Client: My target is the flagellar basal body rod protein FlgC from Armatimonas sp., possibly just one domain of it: MSITSLRISGSGLTAERARLDAISRNIANVETTRRADGQPGPYLRQSVPFEAITSENGQLGGVKVLETIEFSEKDKPLKEVFMPGHVHADRKTGILKLPNVDIIEEMVDMIAATRAYEANIGAANATKSMIAHAIELGRL

My starting design is a 65-residue minibinder: MIPHEEAAKELKELVIRFFKAGLGDKAAFEKFESDVKDLYERSGNRAYLIALDVMRSVYKQRVAQ

In silico complex, binder last:
């Protein structure tokens, strides 16, 4: 057991927290037809990719959280509903474009991320216990 | 203590009910919060408290809109 194991567990907690934040934004904006940031069109589903960090001996050194991405309409089709009275519906067709967010898919991702987060906390606690034990032995 | 599969199914149902009642509705959120806390106590799994934090963030974001 080593400080490296604790660092790997800590980077995993950061990655899963970033995923949980993106999930909360997706769910909160599931029906957002106009973005508050002034960008045109509806909210687009966000994802937070992460990349493994390779240590000096080729072993995994943790994870790096990459920049948040948006799924364009070409990546994931927008939801379309007929709602001609809506201010943002297309004037010719009456079609309203809604975010490419599926609440059930987000819930599945949320459950997976919460389980991964809990597992990383467990690993961090085990590493902490091993370090404390090593300190006790060194005192002898 | 209820099995993980059963608890996960209950959480999904609780989230769906909250969504149908209105993600920005205060009374709906308060009931959801109470129900998830009960689910945590019956399951012993802290993952459900984390899920509650996610849905609290959803609620706060909807209220801010």
């Amino acid at each position: 057991m080593s400080i490296t194991s604790l660092r790997i567990s800590g980077s995993g907690l950061t990655a899963e927290r970033a995923r949980l934040d993106a999930i909360s934004r997706n769910i909160a904006n599931v029906e957002t037809t106009r973005r508050a940031d002034g960008q045109p069109g509806p909210y687009l589903r966000q994802s937070v990719p992460f990349e493994a960090i390779t240590s000096e001996n080729g072993q995994l050194g943790g994870v790096k959280v990459l920049e948040t991405i948006e799924f364009s309409e070409k990546d994931k089709p927008l939801k379309e509903v007929f709602m001609p009275g809506h201010v943002h519906a297309d004037r010719k067709t009456g079609i309203l474009k809604l975010p490419n967010v599926d609440i059930i898919e987000e819930m599945v991702d949320m459950i997976a991320a919460t389980r991964a987060y809990e597992a990383n906390i467990g690993a961090a606690n085990a590493t902490k216990s091993m370090i404390a034990h090593a300190i006790e032995l060194g005192r002898l | 203590m209820i099995p993980h599969e059963e608890a996960a199914k209950e959480l999904k149902e609780l989230v769906i009910r909250f969504f149908k009642a209105g993600l920005g509705d205060k009374a709906a959120f308060e009931k959801f919060e109470s129900d998830v806390k009960d689910l945590y106590e019956r399951s012993g799994n802290r993952a459900y408290l984390i899920a509650l934090d996610v849905m609290r963030s959803v609620y706060k974001q909807r209220v801010a809109q």

How does it sit?

Consultant: The prediction finds no definite placement for it. Every structure and binding effect here comes from computation rather than measurement.

Client: What does V58->M do in the binder's third helix?

Consultant: V58 has no reliable contacts to begin with. The mutation is predicted to weaken binding, and the mutant also lacks a settled pose, so the cause is unclear.

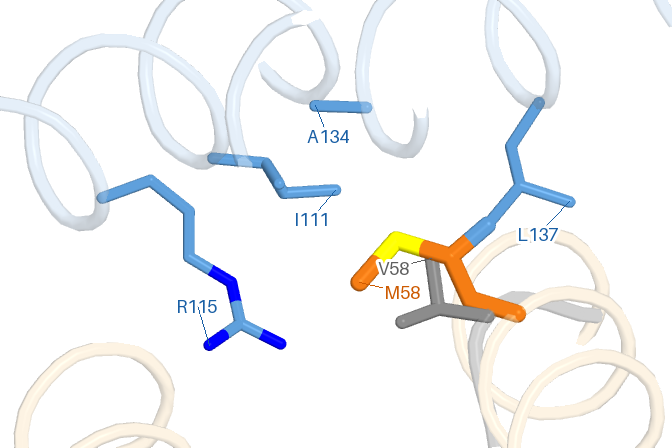
V58->M near target I111, R115, A134 and L137, with the old binder overlaid on the new pose; the old side chain is gray, the new one orange and the target's residues blue. In every panel, a dashed line is a polar contact in that particular model; some don't hold up in repeat predictions, and the text doesn't count them.

Client: And K12->S, in the first helix?

Consultant: K12 has no established partner either. This mutant is inferior by the score and remains unplaced, leaving no contacts to interpret.

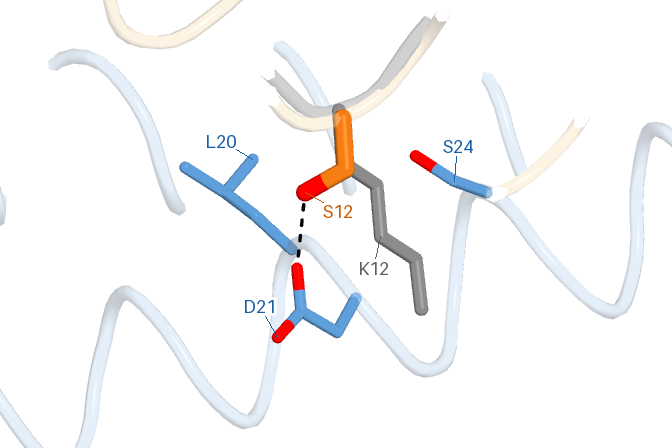
K12->S near target L20, D21 and S24, with the old binder overlaid on the new pose.

Client: What about F19->W, in the same helix?

Consultant: F19 likewise has no dependable contacts. The mutant is expected to be a stronger binder and becomes the current lead. It takes a defined pose with W19 against target I103, perhaps because the broader ring offers enough nonpolar surface to anchor it.

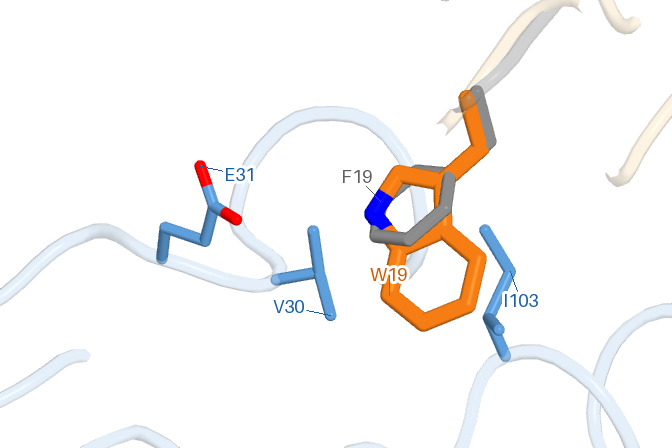
F19->W with target V30, E31 and I103.

Client: On that background, what does A47->H do?

Consultant: A47, in the third helix, rests on target T114. Predicted binding is essentially unchanged, so alanine stays. Histidine also reaches target R115 and hydrogen-bonds to E118, but the cost of fitting its ring may offset those gains.

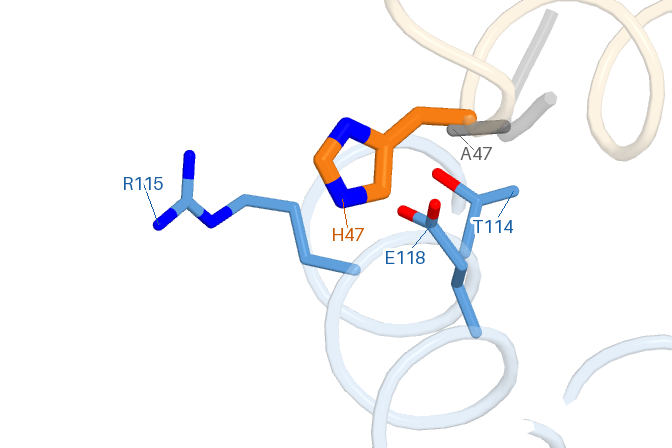
A47->H with target T114, R115 and E118.

Client: How does V58->L fare?

Consultant: In the current lead, V58 nestles against target S24, I27 and A28. Leucine is predicted to weaken binding sharply, and the pose becomes uncertain. A longer side chain probably crowds this close approach between helices.

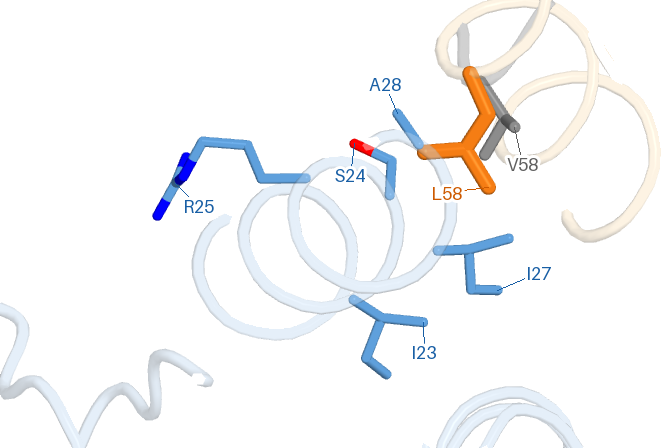
V58->L near target I23, S24, R25, I27 and A28, with the mutant overlaid on the earlier pose.

Client: And L23->V, in a binder loop?

Consultant: L23 only grazes target I27. The mutant is far inferior by the score and has no clear placement. So faint a contact hardly explains that; leucine may support the binder's own fold.

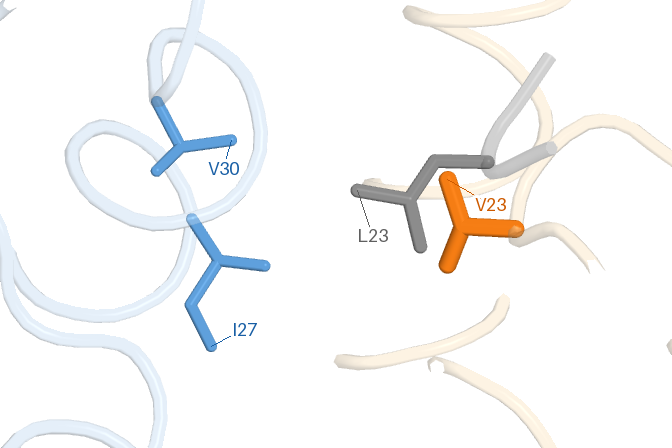
L23->V with target I27 and V30.

Client: What happens with V54->L?

Consultant: V54, in the third helix, meets target L20, S24 and M110. A weaker binder is expected, and no reliable pose remains. The space seems to suit compact valine, with little room for an extra carbon.

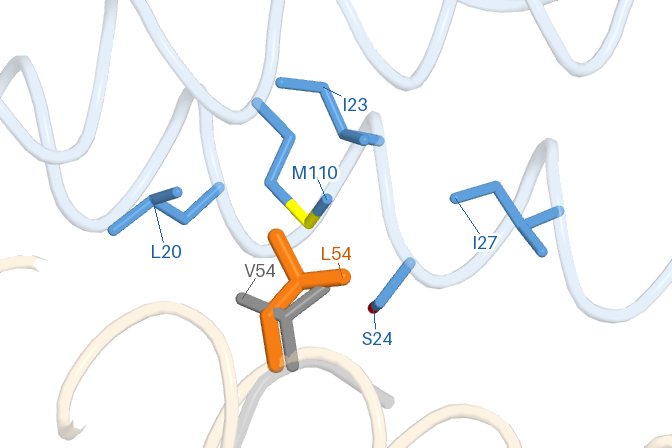
V54->L with target L20, I23, S24, I27 and M110.

Client: Next door, what about M55->L?

Consultant: M55 lies against target I27 and M110. The mutation is predicted to weaken binding greatly, leaving the binder without a firm position. Leucine is also hydrophobic, so methionine's reach and flexibility may be what matters.

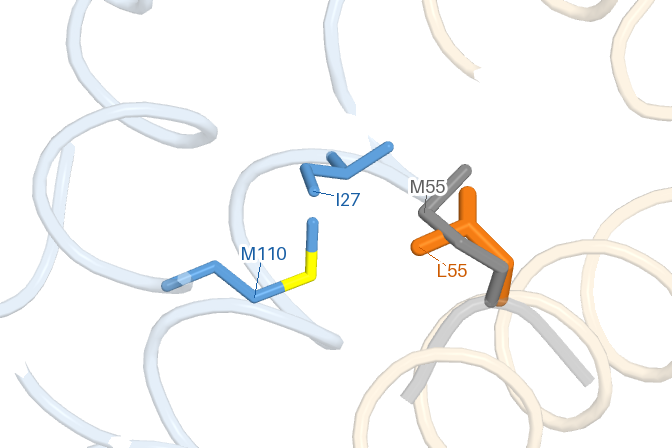
M55->L with target I27 and M110.

Client: And M55->T?

Consultant: That replaces the same contacts with target I27 and M110. This mutant is expected to be a much weaker binder, again with no settled pose. Both substitutes are shorter and branched, which suggests a need for a long, pliable chain.

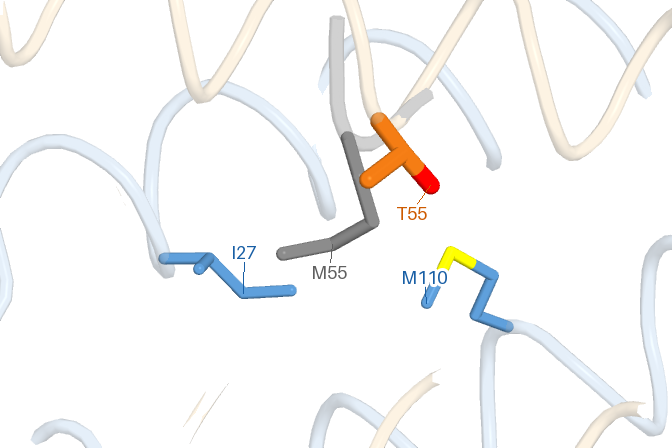
M55->T with target I27 and M110.

Client: What does A47->S do?

Consultant: The alanine still touches target T114. Serine is far superior by the score, and this mutant becomes the current lead. S47 contacts target T114 and R115, while binder L11 gains a contact with target I111. A small polar group may fit this edge more easily than histidine, though the contacts don't fully explain so large a gain.

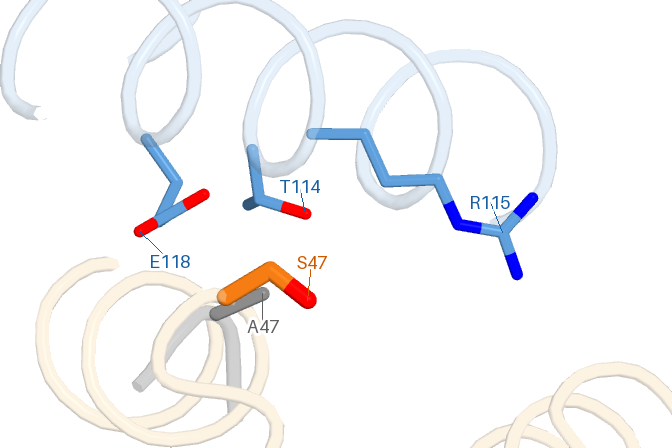
A47->S with target T114, R115 and E118.

Client: How about K12->M?

Consultant: K12 now leans on target I111. The change is predicted to weaken binding severely, even though methionine touches both target M107 and I111. Contacts don't account for that. Since serine also fared worse, lysine's charge may be useful.

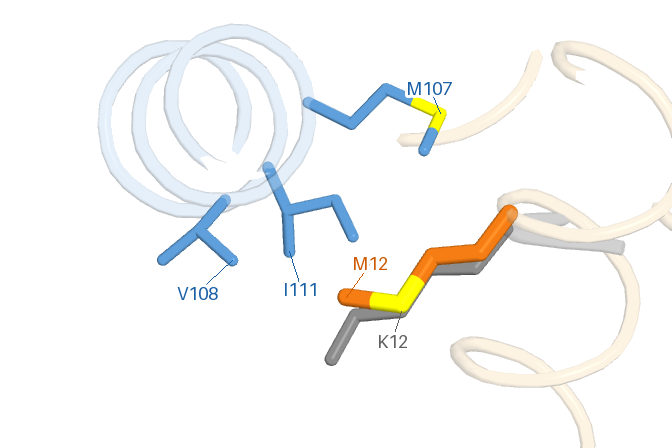
K12->M with target M107, V108 and I111.

Client: And Q61->D, in the third helix?

Consultant: Q61 hydrogen-bonds to target S24 and lies against R25 and A28. Expect a much weaker binder. Aspartate merely brushes S24 and A28, and binder Q65 loses its hydrogen bond to target N29. The side chain is probably too short to secure this end.

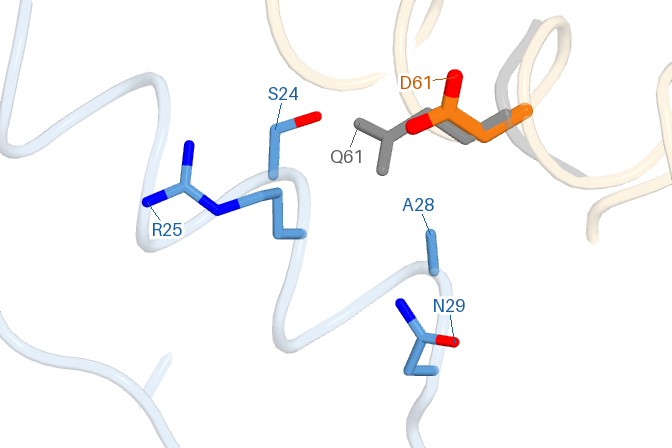
Q61->D with target S24, R25, A28 and N29.

Client: What comes of V15->L?

Consultant: V15, in the first helix, touches target M107. The mutant is about level by the score, so valine stays. Leucine adds target M110 and I111, and binder W19 reaches M107. However, binder I16, A51 and Q61 lose target M107, M110 and R25, respectively. The extra bulk appears to trade one set of contacts for another.

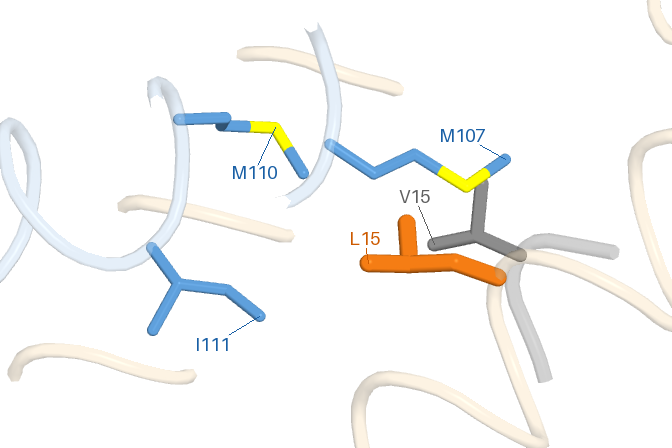
V15->L with target M107, M110 and I111.

Client: What about W19->M?

Consultant: W19 sits on target I103. Methionine is predicted to weaken binding drastically, and the pose is no longer dependable. Phenylalanine also left the binder unplaced, so tryptophan's broad double ring seems important.

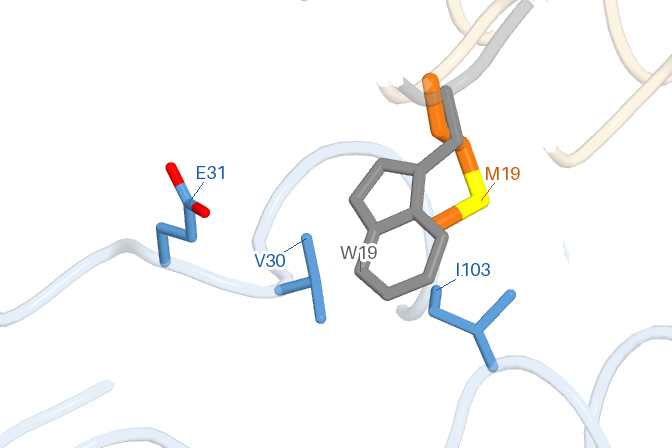
W19->M with target V30, E31 and I103.

Client: And Y48->L, in the third helix?

Consultant: Y48 makes only glancing contact with target R115. Expected binding hardly moves, and tyrosine is kept. Leucine has no lasting target contact. Binder R46 and D53 form salt bridges with target E118 and R17, respectively, while binder L11 loses target I111; these changes may cancel out.

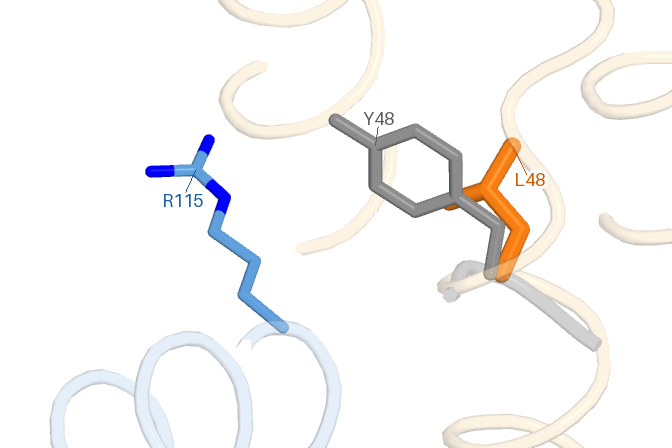
Y48->L with target R115.

Client: How does Q61->S fare?

Consultant: Glutamine supplies that hydrogen bond to target S24, along with contacts to R25 and A28. The serine mutant is far inferior by the score. It just skims A28, and the bond from binder Q65 to target N29 disappears. As with aspartate, polarity without reach seems insufficient.

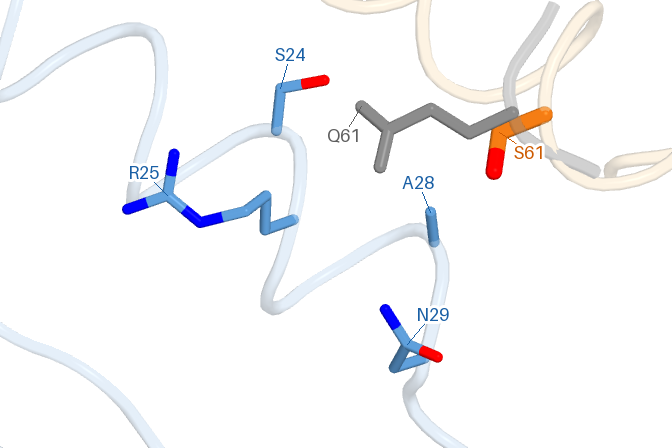
Q61->S with target S24, R25, A28 and N29.

Client: What does H4->D do, early in the first helix?

Consultant: H4 scarcely touches target R115. The mutation is predicted to strengthen binding and joins the current lead. Aspartate's contact is similarly faint, so contacts don't explain the gain. Its negative charge may complement the arginine or stabilize the start of the helix.

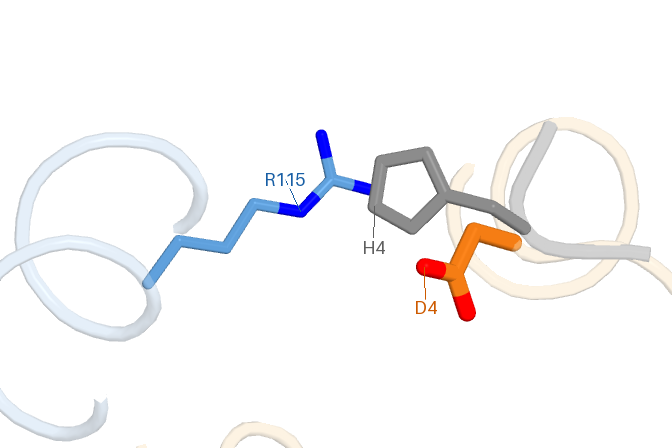
H4->D with target R115.

Client: Which design comes out best overall?

Consultant: The one carrying H4->D + F19->W + A47->S, which has a confidently modelled interface and is expected to be a much stronger binder than the start: MIPDEEAAKELKELVIRFWKAGLGDKAAFEKFESDVKDLYERSGNRSYLIALDVMRSVYKQRVAQ

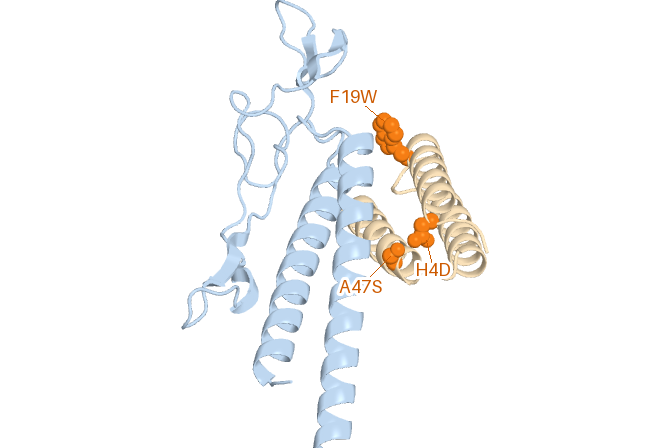
The whole final complex, with the target pale blue, the binder pale orange and side chains that differ from the start as orange spheres.

Client: So what does this target want from a binder?

Consultant: The predictions favor two helices covering a largely hydrophobic patch. On the binder's first helix, L11, K12, V15 and I16 cover target I104, M107 and I111, with a tryptophan at 19 against target I103. Lysine is preferred at 12, while 15 tolerates leucine.

On the third helix, they favor compact valines at binder 54 and 58, facing the target's L20 to A28 stretch, and flexible methionine at 55 against target I27 and M110. Binder I50 and A51 extend the packing to target M110, T114, Y117 and E118.

The edges favor polar residues: small serine at binder 47, aspartate at 4 near target R115, and glutamine at 61, long enough to hydrogen-bond to target S24. Binder R62 forms a salt bridge with target E31, and Q65 hydrogen-bonds to target N29, though neither was varied.

The predictions argue against enlarging binder 54 or 58, shortening 19, 23, 55 or 61, and adding bulk merely to gain contacts.